Changing an antibody Fv at the surface of a SiaC family protein

The surface covered by this antibody Fv was largely helical, with leucine and methionine side chains lying among charged ones. It belonged to the target, a SiaC family regulatory phosphoprotein domain-containing protein from Cytophagales, of which the sequence below may be one domain. All structures and binding effects described here were computed, and none was measured.

Target: MLRPLHLERKPDTPAVKFDLNGTLSVAGRSLPENAESFYKPLIDWVDRYADTAEPAVTVLTIELEYFNSSSVKQILMILLKLEELHRKEGKEVQVIWSYNQDDELMEMKGREMESLIDLPFSMQAYSL

Starting design: VH: EVQLVESGGGLVKPGGSLKLSCTASGFTFSRSWMSWVRQTPEKRLEWVAFIYPDGGKTYYPDTVKGRFTISRDNAENTLYLQMSSLKSEDTAIYYCARGKDLSLSYWGLGTTLTVSS VL: DIQMTQSPSSLSASLGGRVTITCKASQDIDDSIAWYQHKPGKGPRLLIHYADILLPGIPSRFSGSGSGRDYSFSISNLEPEDVATYYCLQFKGTDSFGAGTKLELK

Structure prediction before any mutation:
């Protein structure tokens, strides 16, 4: 039985809140020493969720202040699995990419991911 | 469906100039980073130019800097490459591509520039 | 600037066989490498991102691996449509491509 996945925010790893109602979020900083190890539970959870999801709409919010290249790869893997869910009849996935308005690199990474996958993105700039 | 169609290639003498165009459809052109990449006769691929969505920043490798200018017209969904002071080593097939880094996932069919005397 | 050394420059293999192409970066690129297939008269086709992520719609007989500076691309169960030139691209820094590998069938 799939259960909600909640991880508290730490200085170098993001807060994670994956709920069965289709509200998914990753927020904070992503500088894990081993990105594969940190993200494996998230990827495994999303894989199982995509197979069994009850909600018609799933919304993933990514709000990262920082991430390294190995984290970007893991986030792309999560998005690709959610694209599989989006293709199922009666299912929809939306992505909110939230970034600091002065962070051109973070904006560029969000738009690059948008261009690689067939999911609707909402690019949301914030100010500090 | 994403489509990128290059045009404007041809035969030019050394020292000459030529302007390439690329028309885009199937995506929001004004929100996309755009690139030019060329394939030499030796089949090597070389990055040539990169431009920001609003056209405000442009980047070039040293091999073409000062001779080539990338530009865009977001109202016409068109990317340009103005080439001057052409050399024989600029002979190549020139591709328009959407993106930079990860997102060079869509390329046109190419247009051929031949520089010879 | 990051240099990509791709090898071999060409190879010939039998239908149903397996081939491996390598790219070595001049510095650590942290999996920031993509693999492209290019056939004459068509634009390059992106097959693999971030060293080993297979794009949707790309056959599973294509694969990638590696880390740090050393990366490999493999095709198993070779088919006639796999005749092409293959390129790696690093995107850790300013984009640069490997020299390409021409694949032919015996």
């Amino acid at each position: 039985m799939l259960r909600p996945l909640h991880l508290e925010r730490k200085p170098d790893t993001p807060a994670v809140k994956f709920d069965l109602n289709g509200t998914l979020s990753v927020a904070g900083r992503s500088l894990p020493e081993n990105a594969e190890s940190f993200y494996k539970p998230l990827i495994d959870w999303v894989d199982r969720y995509a197979d069994t999801a009850e909600p018609a709409v799933t919304v993933l919010t990514i709000e990262l202040e920082y991430f390294n290249s190995s984290s970007v790869k893991q986030i792309l893997m999560i998005l690709l699995k959610l694209e599989e869910l989006h293709r199922k009849e009666g299912k929809e996935v939306q992505v909110i990419w939230s970034y600091n308005q002065d962070d051109e690199l973070m904006e560029m990474k969000g738009r690059e991911m948008e261009s690689l996958i067939d999911l609707p993105f909402s690019m949301q700039a914030y100010s500090l | 469906e994403v489509q990128l169609v290059e045009s404007g290639g041809g035969l030019v003498k050394p020292g000459g100039s030529l302007k390439l165009s690329c028309t885009a459809s199937g995506f929001t052109f004004s929100r996309s980073w755009m690139s030019w990449v060329r394939q030499t006769p030796e089949k090597r691929l070389e990055w040539v130019a990169f431009i920001y969505p609003d056209g405000g920043k442009t980047y070039y490798p040293d091999t073409v800097k000062g001779r080539f200018t990338i530009s865009r017209d977001n109202a016409e969904n068109t990317l340009y490459l103005q080439m001057s002071s052409l050399k024989s080593e600029d002979t190549a097939i020139y591709y328009c591509a959407r993106g930079k880094d990860l997102s060079l996932s869509y390329w046109g069919l190419g247009t051929t520039l031949t520089v010879s005397s | 600037d990051i240099q990509m050394t791709q090898s071999p420059s060409s190879l010939s293999a039998s239908l149903g066989g397996r081939v491996t192409i390598t790219c070595k970066a001049s510095q650590d690129i942290d999996d920031s490498i993509a693999w492209y297939q290019h056939k004459p008269g068509k634009g390059p086709r992106l097959l693999i991102h971030y060293a080993d992520i297979l794009l949707p719609g790309i056959p599973s007989r294509f694969s990638g691996s590696g880390s740090g500076r050393d990366y490999s691309f493999s095709i198993s169960n070779l088919e006639p449509e796999d005749v092409a030139t293959y390129y790696c691209l690093q995107f850790k820094g300013t984009d640069s491509f490997g020299a390409g590998t021409k694949l032919e069938l015996k």

HC and LC mark residues of the binder's heavy and light chains, numbered sequentially along each chain instead of by an antibody scheme. At the start, the LC lay against the target's Ser69 to Leu80, while the HC faced the stretch from Glu104 to Leu116. Each step was made on the best design so far and compared with it.

Step 1. Phenylalanine was put in place of HC Leu104, a CDR-H3 residue with no steady target contact. The change was predicted to be beneficial and was carried forward. Phenylalanine made no steady contact either, so the interface did not explain the gain. The larger ring may have supported the loop from within the antibody.

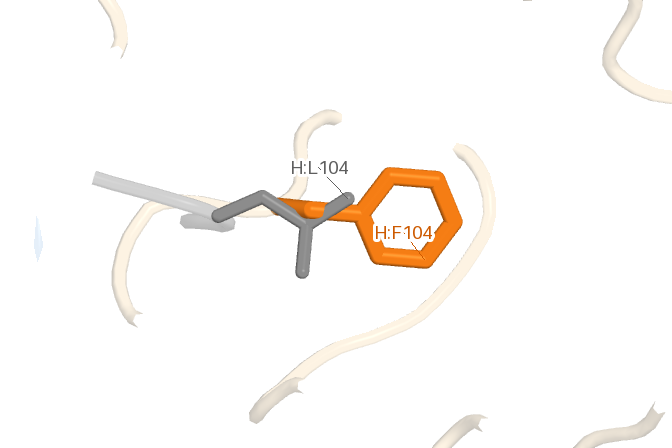
Phenylalanine in place of HC Leu104, with the old side chain gray and the new one orange; target residues, blue in the close-ups, are too distant to appear here. Dashes in these pictures mark polar contacts in a single prediction; a bond that most other predictions lack is treated as absent in the text.

Step 2. Asparagine went in place of both HC Ser105 in CDR-H3 and LC Ile53 in CDR-L2. The serine had hydrogen-bonded to the target's Ser115, and the isoleucine had packed against its Lys73, Leu76 and Met77. Together the changes were predicted to be strongly deleterious, and both were dropped. The complex could not be modelled reliably. A polar amide would seem ill suited to the isoleucine's greasy surroundings, but the two effects could not be separated.

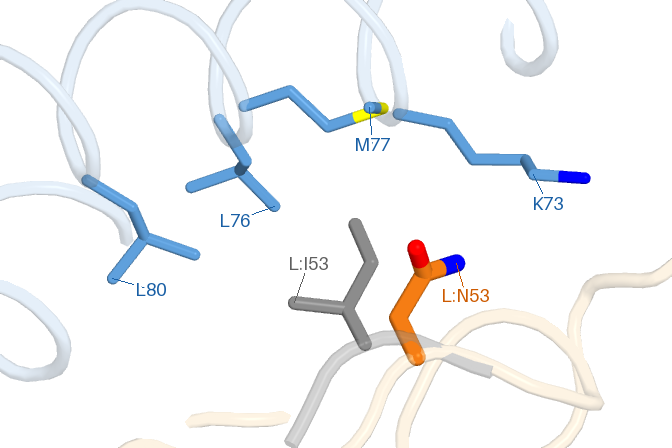
Asparagine in place of LC Ile53, with target Lys73, Leu76, Met77 and Leu80.

Step 3. Asparagine was tried in place of HC Pro53, which sat in CDR-H2 without steadily touching the target. The predicted effect was strongly deleterious, and proline stayed. No dependable binding arrangement emerged, and no lost proline contact accounted for this. Proline restricts the backbone, so the loop's shape may have mattered in this version of the binder.

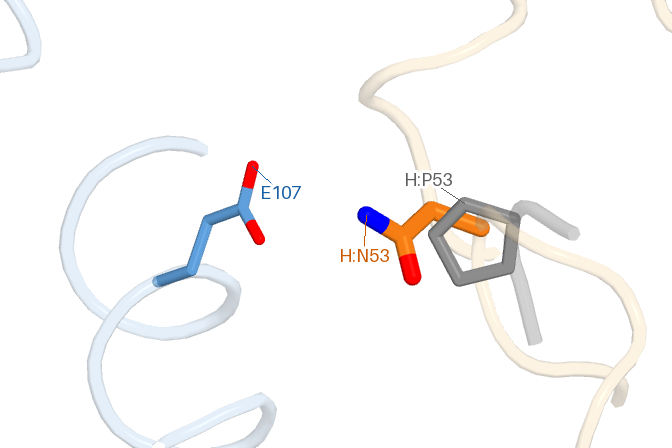
Asparagine in place of HC Pro53, laid onto the earlier design's pose, with target Glu107.

Step 4. Serine was put in place of HC Arg31 in CDR-H1, which had packed against the target's Arg111 despite their shared positive charge. This was predicted to be deleterious and was not kept. Serine hydrogen-bonded to Arg111 but lost the packing. Arginines can stack against one another, and that contact may have been worth more than relief from repulsion.

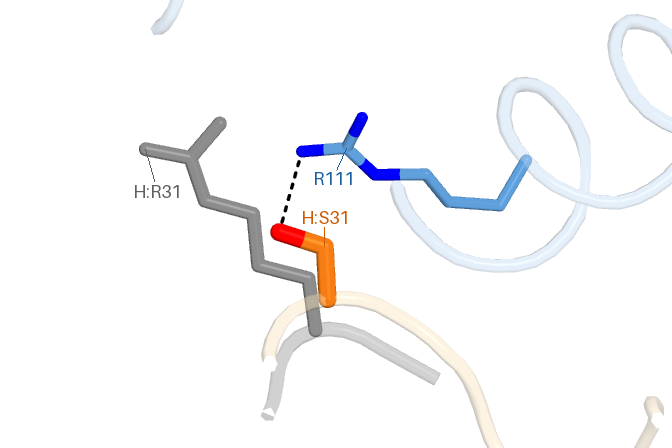
Serine in place of HC Arg31, with target Arg111.

Step 5. This step combined tyrosine in place of HC Arg31, the neighbor of target Arg111, with lysine in place of LC Ser32, a CDR-L1 residue hydrogen-bonded to target Ser69. The pair was predicted to be highly deleterious and was discarded. The binder's placement became uncertain. Tyrosine may have fitted poorly against Arg111, or lysine may have crowded a site suited to a small hydroxyl; neither was tested alone.

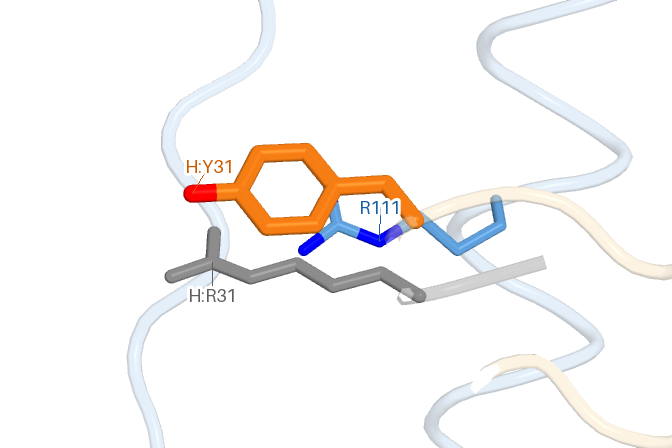
Tyrosine in place of HC Arg31, laid onto the earlier design's pose, with target Arg111.

Step 6. Methionine was introduced in place of LC Ile53, which rested on the target's Lys73, Leu76 and Met77. It was predicted to be strongly deleterious, so isoleucine remained. The model gave no trustworthy complex. Because methionine is also nonpolar, greasiness alone seemed insufficient here, and its long, flexible chain probably fitted less well than a compact one.

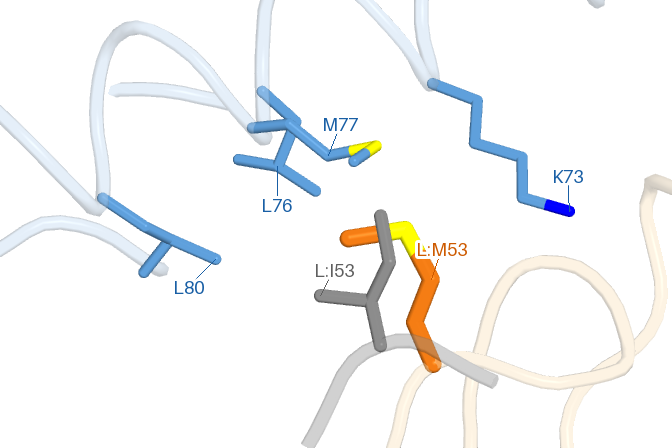
Methionine in place of LC Ile53, with target Lys73, Leu76, Met77 and Leu80.

Step 7. Asparagine went in place of HC Ser103, a CDR-H3 residue that only grazed the target's Glu112 and Leu116. The prediction was deleterious, and the change was set aside. Asparagine found no steady partner on the target, suggesting that the extra bulk burdened the loop without offering anything in return.

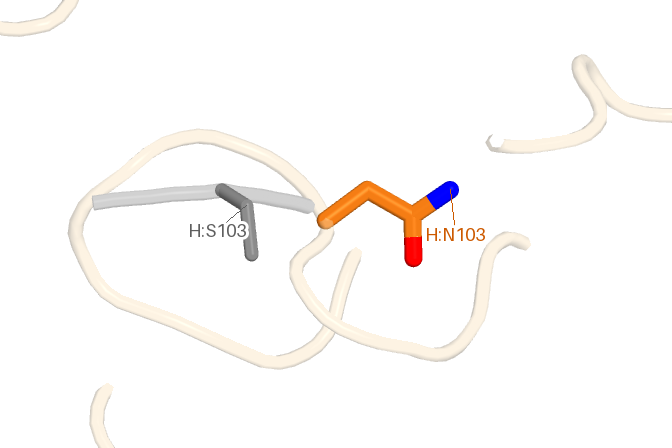
Asparagine in place of HC Ser103, with the old binder laid onto the new pose and no target residue near enough to draw.

Step 8. Isoleucine was put in place of HC Lys100 in CDR-H3. The lysine had packed against the target's Met108 and made a backbone hydrogen bond with its Glu112. Predicted to be strongly deleterious, the change was rejected. No reliable docking was obtained. Branching next to the backbone may have disturbed that hydrogen bond, and a positive charge near the acidic Glu112 was also removed.

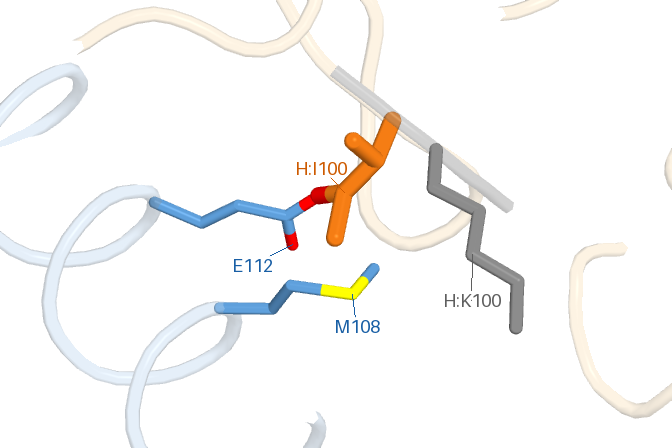
Isoleucine in place of HC Lys100, with target Met108 and Glu112.

Step 9. Tyrosine was tried in place of LC Leu54, a CDR-L2 residue without a steady target contact. It was predicted to be deleterious, and leucine was retained. Tyrosine did not engage the target either, but nearby LC Pro56 lost its packing on target Leu80. The ring may therefore have acted indirectly, by displacing the loop.

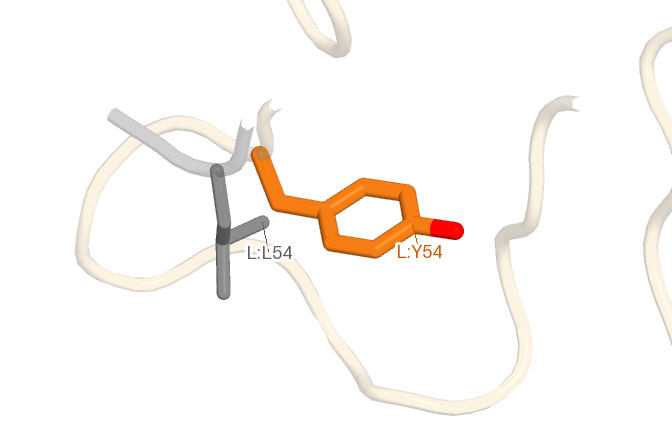
Tyrosine in place of LC Leu54, with no target residue near enough to draw.

Step 10. Arginine went in place of LC Asp30 in CDR-L1, which had lightly brushed the target's Ser69 and Ser70. This charge reversal was predicted to be highly deleterious and went no further. The complex was poorly defined, which such light contacts did not readily explain. One possibility was that arginine weakened the acidic patch, including LC Asp31 and LC Asp52, that faced target Lys73.

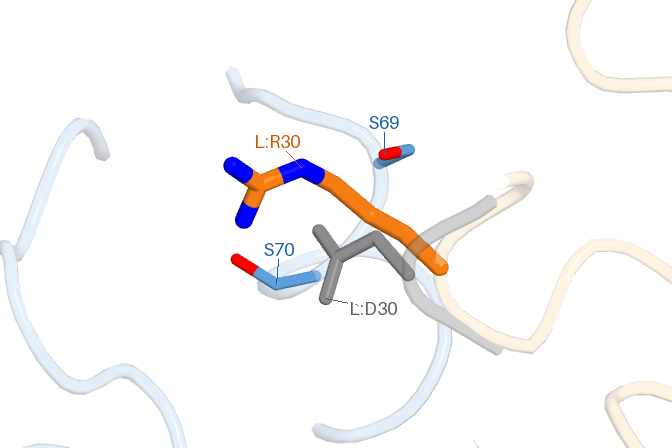
Arginine in place of LC Asp30, with target Ser69 and Ser70.

Step 11. Isoleucine was put in place of HC Leu102, a CDR-H3 residue packed against the target's Glu112. The change was predicted to be deleterious, and leucine stayed. Isoleucine packed against both Glu112 and Leu116, so the result was not explained by lost contact. Its different branching may have strained the loop.

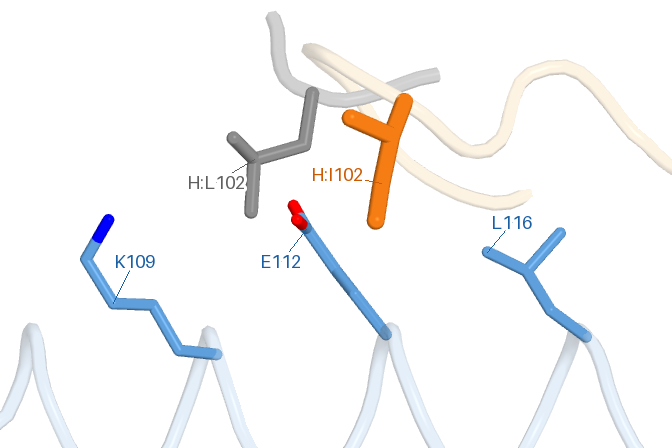
Isoleucine in place of HC Leu102, with target Lys109, Glu112 and Leu116.

Step 12. Asparagine in place of HC Pro53 was combined with arginine in place of HC Ser105. The proline had no steady target contact, while the serine hydrogen-bonded to target Ser115. The combination was predicted to be beneficial, and both changes were carried forward. The binder shifted, and HC Asn53 just reached target Arg111. HC Arg105 formed salt bridges with the target's Glu83 and Asp118, packed on Leu116 and hydrogen-bonded to its backbone, although it also approached the like-charged Arg87. HC Tyr106 gained contact with Asp118 and HC Arg98 with the Ser115 backbone, while HC Trp33 left Glu107 and HC Tyr52 left Glu104. Since the asparagine alone had fared badly in step 3, the arginine probably drove the gain by reaching acidic groups that serine could not.

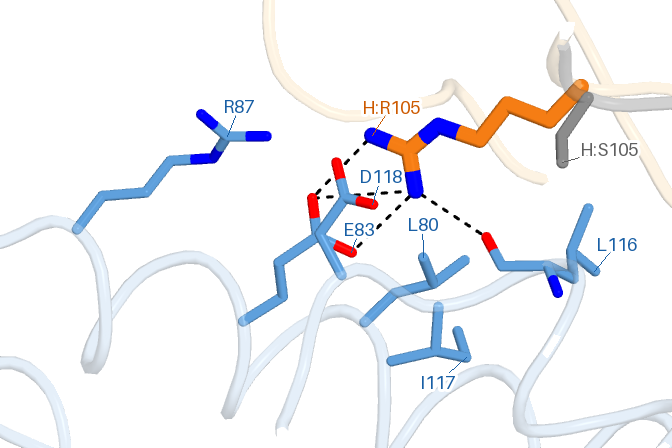
Arginine in place of HC Ser105, with the old binder laid onto the new pose, and target Leu80, Glu83, Arg87, Leu116, Ile117 and Asp118.

Step 13. Valine was introduced in place of LC Ile53, which now packed against the target's Lys73 and Met77. This was predicted to be beneficial and gave the new best design so far. Valine kept the same partners. HC Asp101 gained packing on target Glu112 and HC Leu102 on Leu116, while HC Arg105 and HC Tyr106 let go of Asp118. Unlike methionine or asparagine, valine preserved the branched, nonpolar shape, and its smaller size may have let the binder settle more snugly.

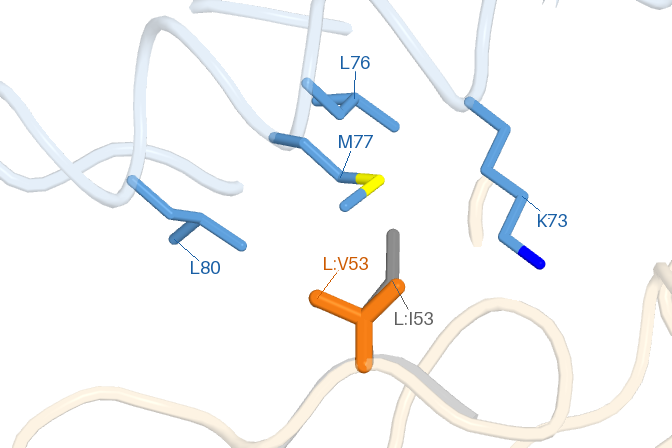
Valine in place of LC Ile53, with target Lys73, Leu76, Met77 and Leu80.

Step 14. Glycine went in place of HC Ser103, which was only just in contact with target Leu116. The predicted effect was beneficial, and glycine was kept. Its own contact remained marginal, but HC Lys100 regained its backbone hydrogen bond with target Glu112, and HC Leu102 packed against Met113. Taken with step 7, this suggested that a minimal, flexible residue helped its neighbors reach the helix.

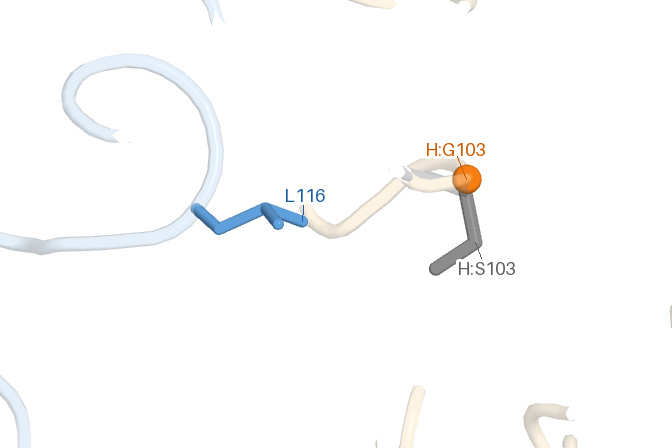
Glycine in place of HC Ser103, with target Leu116.

Step 15. Phenylalanine was put in place of HC Trp33 in CDR-H1, which lay against the target's Met108 and Glu112. The change was predicted to be neutral, so tryptophan remained. Phenylalanine kept those partners and added Arg111, where HC Arg31 exchanged packing for a backbone hydrogen bond. HC Tyr52 reached Met108, and HC Arg98 bonded to the Glu114 backbone. Either ring seemed able to cover this patch.

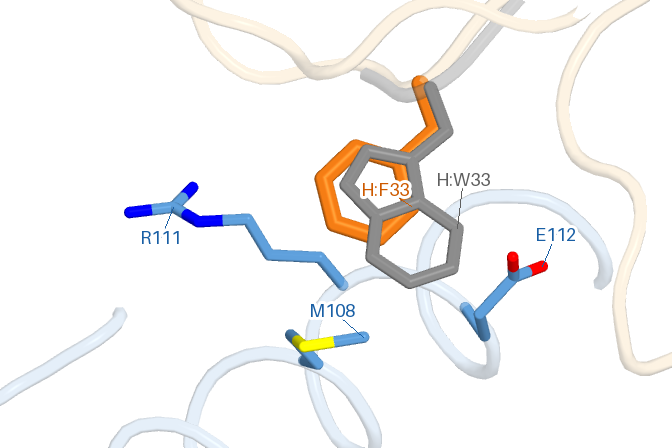
Phenylalanine in place of HC Trp33, with target Met108, Arg111 and Glu112.

The best design overall came from step 14. It carried HC Asn53, Gly103, Phe104 and Arg105, together with LC Val53. Its interface was modelled with confidence, and it was predicted to bind far better than the starting design.

Final design: VH: EVQLVESGGGLVKPGGSLKLSCTASGFTFSRSWMSWVRQTPEKRLEWVAFIYNDGGKTYYPDTVKGRFTISRDNAENTLYLQMSSLKSEDTAIYYCARGKDLGFRYWGLGTTLTVSS VL: DIQMTQSPSSLSASLGGRVTITCKASQDIDDSIAWYQHKPGKGPRLLIHYADVLLPGIPSRFSGSGSGRDYSFSISNLEPEDVATYYCLQFKGTDSFGAGTKLELK

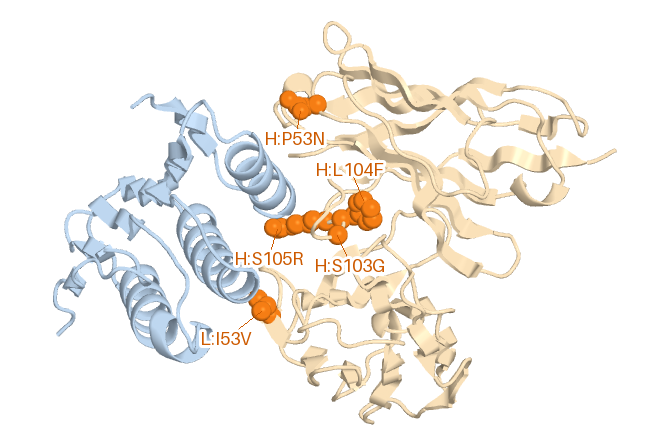
The whole final complex, with the target pale blue, the binder pale orange and side chains that differ from the start shown as orange spheres.

On the HC, the predictions favored arginine at position 31 against target Arg111, an aromatic ring at 33 over Met108, and lysine at 100 with its backbone bonded to Glu112. They favored leucine at 102, reaching the target's Val72, Glu112, Met113 and Leu116, followed by glycine at 103 and phenylalanine at 104, which seemed to act indirectly. Arginine at 105, tested only alongside HC Asn53, paired with target Glu83 and held Leu116.

On the LC, the predictions favored a small, branched, nonpolar residue at 53 against target Met77. LC Asp31 and Asp52 paired with target Lys73, LC Tyr50 lay across Val72, Lys73 and Leu76, and LC Pro56 rested on Leu80 and its neighbors, though none of these binder residues was varied. The predictions disfavored methionine at LC 53, tyrosine at LC 54, arginine at LC 30, serine at HC 31, isoleucine at HC 100 or 102, asparagine at HC 103, and HC Asn53 without HC Arg105.